The target is an ester cyclase from Bacteria, and the sequence used may be only one domain of it.

Target sequence: MPEANEIVMRRFVEEVINEGHYSALPDLVHPNYVYRSPDQELRGADALKDLFTAYRAGLPDLKTSIDDLVVSGDKVVISITLTGTHEGDLMGIPATGKKLKIHGMVLSRFEEGKIIEEWEILDMLSMFQQLGVVSLPS

Starting nanobody sequence: QVQLVESGGGLVQAGGSLRLSCAASGFTVSDAYSYWYRQAPGKEREWVAAIAAGSDYTEYADSVKGRFTISRDNAKNTVYLQMNSLKPEDTAVYYCYVIIKDTYWGQGTQVTVSA

A model of the two together, with the target as the first chain:
């Protein structure tokens, strides 16, 4: 049901990403869950919890908003804006105190009403530029 | 401006019923995904029920299935949560949460269920 998949996707963003309520993961994420980004692949809800725990350690005020959402069949695509203040270690970069605003896209596939696969692209170049650790050729 | 006002909470004995209301202004409730969440003291806020935008499709947490019903009345621009067969573990502050373009929370309504 497309409505069921949208309900679950919006719960995932609010409860897991924004609130850090990882006890909700078994209700939202399939046991065979796989997360993919350009440079990593994670399997299972525990690995996903570890990823968000690490992000929240660097960005204690982490907030993700859904800018747009498209549902088609067993897939949901969201356009997101992620914000936070760099108050702890993030990807090996010590806290800078800088405020981040990062755009991204996530494609999520659903099975049995739960998220089973995700492909995420975040604007990591923009993030590193905002942190002052990367400069582009002018 | 979007406003959400929850009401209908109170004290009720176990096995009893209550109907919560979430009166909306500033938007049409049928255009929004609407959710009920609840938070017991010392616990994380947890999802209870949802109703889809543009349809009557509903979903429920396992702990309330068969006892709770989410609905809306477009003429009154209000979302409801009918709670039957209440148990002491249903004691919580209940929050209305809606999604149109942005997200909005109501201020909550307390429900207490005595043994």
């Amino acid at each position: 049901m497309p409505e069921a998949n949208e309900i679950v996707m919006r719960r995932f963003v609010e409860e897991v990403i924004n609130e850090g309520h990882y006890s909700a993961l078994p209700d939202l994420v399939h046991p065979n869950y796989v997360y993919r980004s350009p440079d990593q692949e994670l399997r299972g809800a525990d690995a996903l919890k570890d990823l968000f725990t690490a992000y929240r350690a660097g960005l204690p005020d982490l907030k993700t908003s859904i800018d747009d959402l498209v549902v088609s069949g067993d897939k949901v695509v969201i356009s997101i804006t992620l914000t936070g203040t760099h108050e702890g270690d993030l990807m090996g970069i010590p806290a800078t105190g800088k405020k981040l605003k990062i755009h991204g896209m996530v494609l999520s596939r659903f099975e049995e009403g739960k998220i089973i696969e995700e492909w995420e692209i975040l604007d990591m170049l923009s993030m590193f530029q905002q942190l002052g650790v990367v400069s582009l050729p002018s | 401006q979007v406003q959400l006002v929850e009401s209908g909470g109170g004290l009720v004995q176990a096995g009893g019923s209550l109907r919560l209301s979430c009166a909306a202004s500033g938007f049409t409730v049928s255009d929004a995904y609407s959710y009920w969440y609840r938070q017991a003291p010392g616990k994380e806020r947890e999802w209870v029920a949802a109703i889809a935008a543009g349809s009557d499709y509903t979903e429920y947490a396992d702990s309330v299935k068969g006892r709770f019903t989410i609905s809306r009345d477009n003429a009154k621009n209000t979302v409801y949560l009918q709670m039957n067969s209440l148990k002491p573990e249903d004691t919580a502050v209940y929050y209305c949460y809606v999604i149109i373009k942005d997200t909005y929370w109501g201020q909550g309504t307390q429900v207490t269920v005595s043994a």

Everything said here about structure or binding came out of a computation; none of it was measured at the bench.

Trial 1 was Y57Q, and my read is a probable loss in predicted affinity, so the starting design remained the running best. The binder's Tyr57 (numbered sequentially along the chain) sits in CDR2, where its ring lay against the target's Met1, Glu3, Ala4 and Ile7. The replacement Gln57 could not be placed with any confidence. Glutamine is polar and has no ring, so it was probably a poor substitute for that broad aromatic surface.

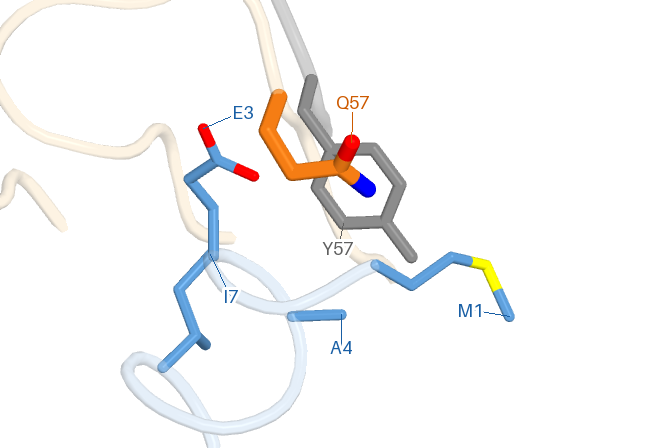
Close-up of Y57Q, with the old side chain in gray, the new one in orange and the target's Met1, Glu3, Ala4 and Ile7 in blue. Dashes in these pictures mark polar contacts in a single prediction; some don't hold up in repeat predictions, and the text doesn't count them.

Trial 2 was Y57A. Judged against the running best, still the starting design, this variant's predicted hold on the target was much looser, and it was set aside. The same CDR2 tyrosine was replaced, this time by a single methyl group, and the modelled position of Ala57 was again uncertain. The likely reason is size: alanine is too small to cover what the tyrosine ring covered on Met1, Glu3, Ala4 and Ile7 of the target.

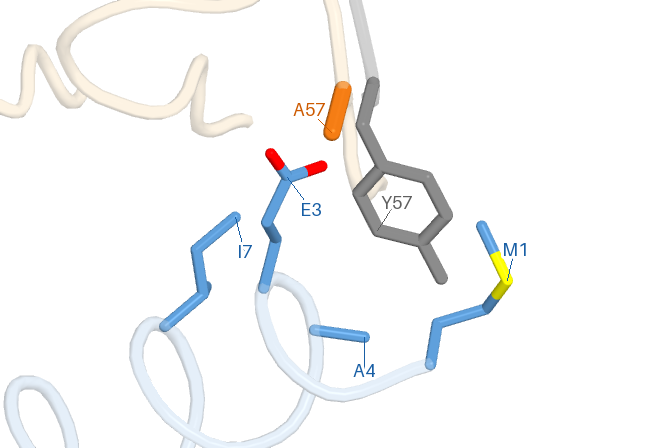
Close-up of Y57A, showing the target's Met1, Glu3, Ala4 and Ile7.

Trial 3 was A52N. The binder bearing it was predicted to stick to the target far worse than the running best, which stayed unchanged. Ala52, also in CDR2, had rested its small side chain against the target's Glu3. Asn52 is larger and polar, and the model could not settle on a position for it. I infer that there was little room for the extra bulk beside Glu3, though an uncertain pose makes that a tentative explanation.

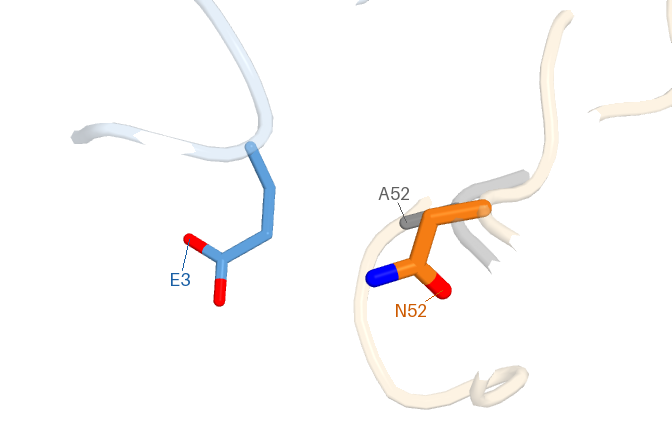
Close-up of A52N, showing the target's Glu3.

Trial 4 combined Y35F and I99H. Flag on this pair: a possible large loss of affinity, by prediction, and neither mutation was kept. In CDR1, the binder's Tyr35 had hydrogen-bonded to the backbone of the target's Ile7 and lain against Ile7 and Arg11. In CDR3, Ile99 had packed on the target's Arg10. Neither Phe35 nor His99 was placed reliably. Phenylalanine cannot make the tyrosine's hydrogen bond, and histidine, which can carry positive charge, is a doubtful neighbor for an arginine. The trial cannot say which change did the damage.

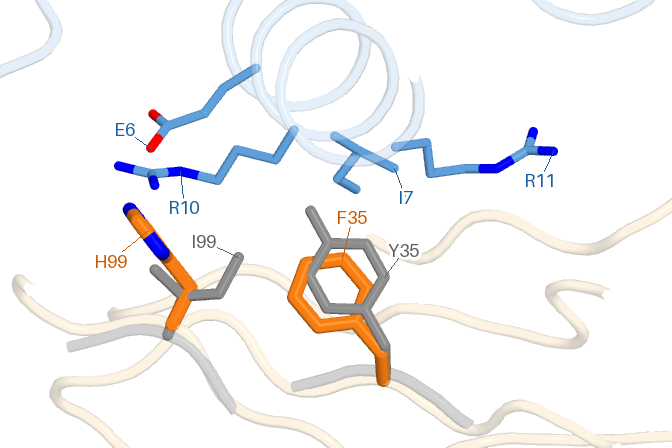
Close-up of Y35F and I99H, the variant laid onto the earlier design's pose, with the target's Glu6, Ile7, Arg10 and Arg11.

Trial 5 was Y33F. On this one, predicted binding was essentially unaffected, and the starting design stayed the running best. Tyr33, in the binder's CDR1, had hydrogen-bonded to the target's Glu6 while packing on Glu6 and Ile7. Phe33 gave up the hydrogen bond but kept both packing contacts. That suggests the aromatic ring mattered more here than the hydroxyl.

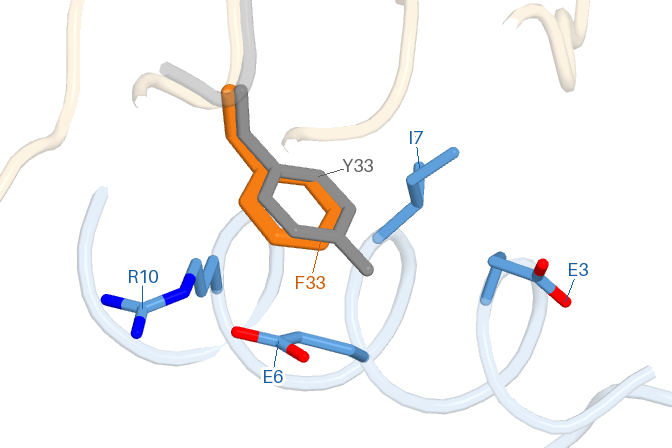
Close-up of Y33F, showing the target's Glu3, Glu6, Ile7 and Arg10.

Trial 6 was T103S, and my read is a probable gain in predicted affinity; it became the new running best. Thr103, in the binder's CDR3, had made no lasting contact with the target. Ser103, one methyl group smaller, only just reached the target's Lys63. So slight a touch does not account for the improvement, and the contacts offer no other explanation.

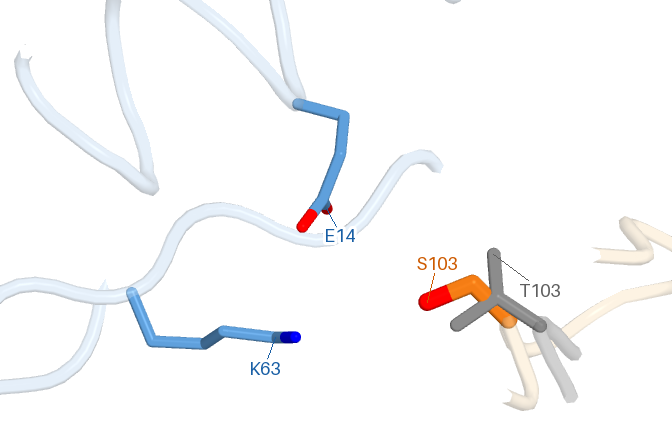
Close-up of T103S, showing the target's Glu14 and Lys63.

Trial 7 combined Y35M and E59S. Judged against the running best, which now carried Ser103, the double variant's predicted hold was neither firmer nor looser, and it was not carried forward. In CDR1, Met35 lost the tyrosine's hydrogen bond to the backbone of the target's Ile7 but still packed on Ile7 and Arg11. In CDR2, Glu59 had packed on Ile7, whereas Ser59 scarcely reached it. Methionine's flexible, greasy side chain may have made up for the missing ring, but two opposing effects could also have canceled.

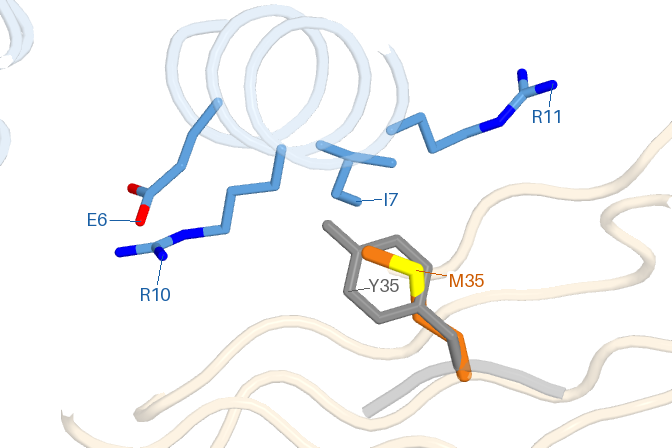
Close-up of Y35M, showing the target's Glu6, Ile7, Arg10 and Arg11.

Trial 8 combined Y57H and Y97R. The binder bearing both was predicted to stick to the target better than the running best, and both mutations were carried forward. In CDR2, His57 kept an aromatic ring against the target's Met1, Glu3 and Ala4, though it no longer packed on Ile7. In CDR3, Tyr97 had packed on and hydrogen-bonded to Glu14; Arg97 still packed there and formed salt bridges with Glu14 and Glu19. Some framework contacts disappeared, including the packing of the binder's Trp105 on Glu14. Placing positive charge beside two glutamates is a sensible explanation for the gain, but the two mutations were never separated.

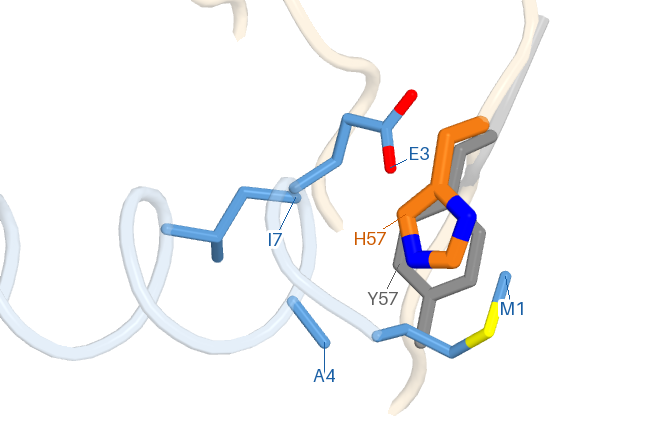
Close-up of Y57H, showing the target's Met1, Glu3, Ala4 and Ile7.

Trial 9 was S103Y. Flag on this one: a possible large loss of affinity, by prediction, so Ser103 stayed. In the current design, the CDR3 serine just grazed the target's Glu14. Tyr103 packed on that residue properly, yet the binder's Arg97 lost its salt bridge with Glu19 and Tyr33 no longer packed on Arg10. The bulky ring probably cost more in its surroundings than it earned through its own contact.

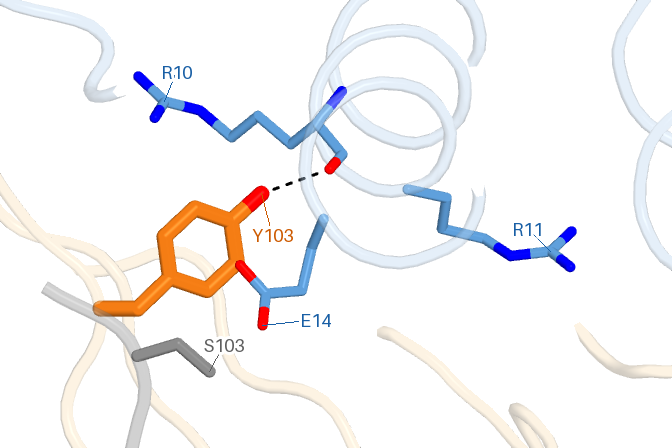
Close-up of S103Y, showing the target's Arg10, Arg11 and Glu14.

Trial 10 combined Y35M and D102S. On this pair, predicted binding suffered badly, and the running best did not change. Met35 in CDR1 still packed on the target's Arg11 but lost the tyrosine's hydrogen bond to the backbone of Ile7. In CDR3, Asp102 had formed a salt bridge with the target's Lys63, and Ser102 made no lasting contact at all. Losing a negative charge opposite a lysine is a plausible cause, although this trial alone cannot separate the two changes.

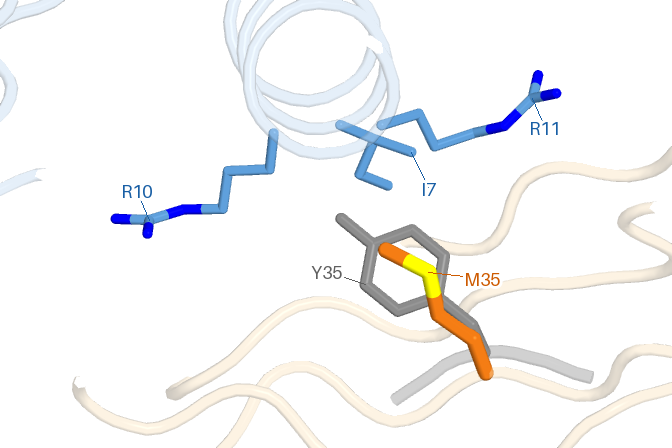
Close-up of Y35M, showing the target's Ile7, Arg10 and Arg11.

Trial 11 was S103N, and my read is a probable large loss in predicted affinity; Ser103 was retained again. Asn103 looked better connected than the serine, since it both packed on and hydrogen-bonded to the target's Glu14. Meanwhile the binder's Arg97 lost its own salt bridge with Glu14. As with tyrosine, the larger side chain in CDR3 seems to have gained a local contact at the expense of the neighboring arginine.

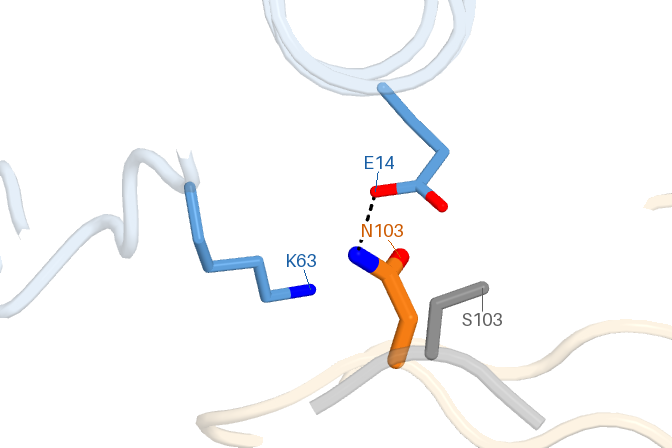
Close-up of S103N, showing the target's Glu14 and Lys63.

Trial 12 was D102G. Judged against the running best, this variant's predicted hold on the target was looser, and Asp102 stayed in place. Glycine has no side chain to offer, so the CDR3 salt bridge with the target's Lys63 vanished and nothing replaced it. Here the change stood alone, which supports the inference that the aspartate's negative charge was useful at this spot.

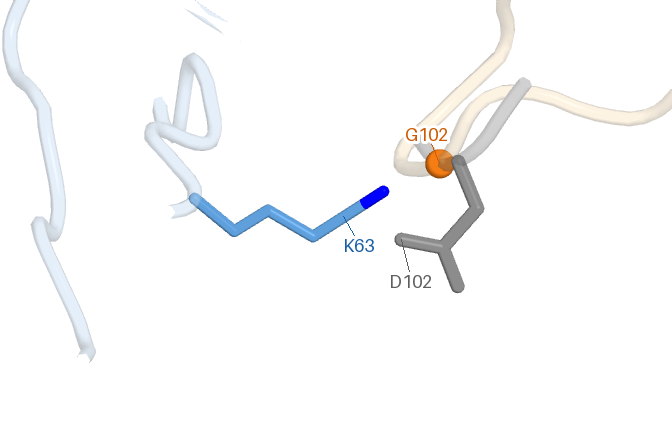
Close-up of D102G, showing the target's Lys63.

Trial 13 was A50S. The binder bearing it was predicted to stick to the target far worse than the running best, and it was dropped. Ala50, in CDR2, had packed its methyl group on the target's Ile7. Ser50 is only slightly larger, but it is polar, and its modelled position was unreliable. A hydroxyl facing a greasy isoleucine is probably unfavorable, though that alone may not explain so large a drop.

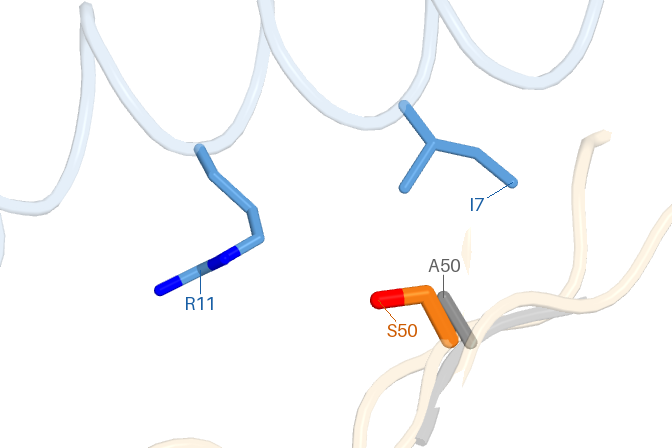
Close-up of A50S, the variant laid onto the earlier design's pose, with the target's Ile7 and Arg11.

Trial 14 was I99D. Flag on this one: a possible affinity gain, by prediction, and it became the new running best. In CDR3, Ile99 had packed on the target's Arg10; Asp99 formed a salt bridge with it instead. Nearby, the binder's Arg97 exchanged its salt bridge with Glu14 for a hydrogen bond to the backbone of Arg10, and Asp102 added a hydrogen bond to Ser65. Tyr35 lost its listed contacts with Ile7 and Arg11. The simplest inference is that a negative charge suits Arg10 better than an aliphatic side chain does.

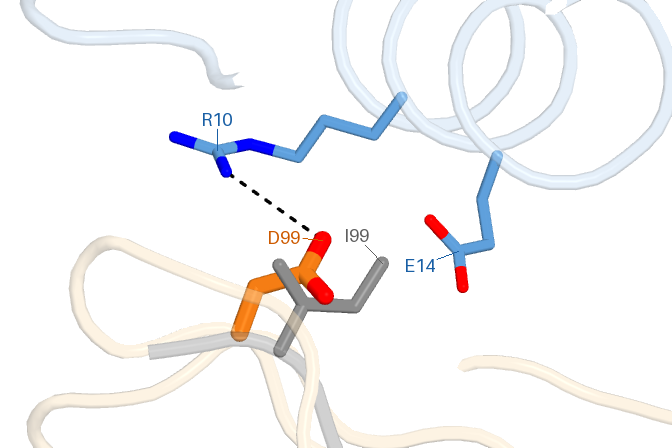
Close-up of I99D, showing the target's Arg10 and Glu14.

Trial 15 combined R97N and D99E. On this pair, predicted binding suffered, and the running best kept Arg97 and Asp99. Both positions are in CDR3. Glu99 preserved the salt bridge with the target's Arg10 and packed on it as well. Asn97, however, made no lasting contact, whereas Arg97 had hydrogen-bonded to the backbone of Arg10 and packed on Glu14. The loss of the arginine's reach and charge is the likelier culprit, but the longer acid at 99 was not tested separately.

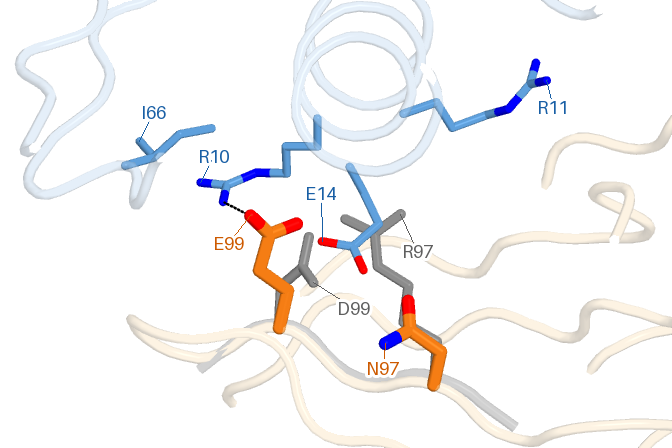
Close-up of D99E and R97N, showing the target's Arg10, Arg11, Glu14 and Ile66.

The overall best was therefore the design from trial 14, which carries T103S, Y57H, Y97R and I99D and was predicted to bind far better than the starting nanobody.

Final nanobody sequence: QVQLVESGGGLVQAGGSLRLSCAASGFTVSDAYSYWYRQAPGKEREWVAAIAAGSDHTEYADSVKGRFTISRDNAKNTVYLQMNSLKPEDTAVYYCRVDIKDSYWGQGTQVTVSA

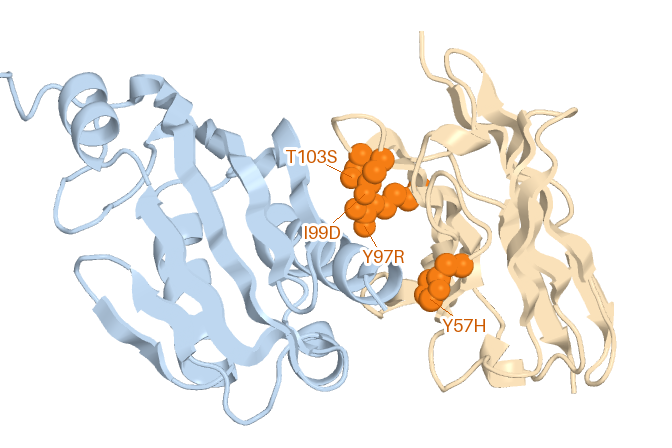
The whole final complex, with the target in pale blue, the binder in pale orange and the side chains that differ from the start shown as orange spheres.

What the predictions favor against this target is a binder whose charges answer those of the target, set around a few small or aromatic contacts. In CDR3, position 99 did well with an acid facing Arg10, and position 102 called for an acid that can pair with Lys63: removing it alone hurt. Position 97 seems to want a long, positively charged side chain near Glu14, though both trials there also changed another residue. Position 103 favored serine; threonine ranked lower, and asparagine and tyrosine much lower despite their extra contacts with Glu14.

In CDR2, positions 50 and 52 favored alanine, against Ile7 and Glu3 respectively, and the polar replacements tried were costly. Position 57 appears to need an aromatic ring. Glutamine and alanine both hurt there, while histidine was accepted in a design that improved, though alongside Y97R. In CDR1, the ring at position 33 mattered more than its hydroxyl, and position 35 remains unsettled because it was only ever changed together with another residue.

The things to avoid, then, are trimming the ring at 57, adding polar groups at 50 or 52, removing the acid at 102, and enlarging 103 merely to gain a contact. That last point carries the broadest lesson: a new contact was no guarantee of a better predicted binder when neighboring interactions were lost along the way.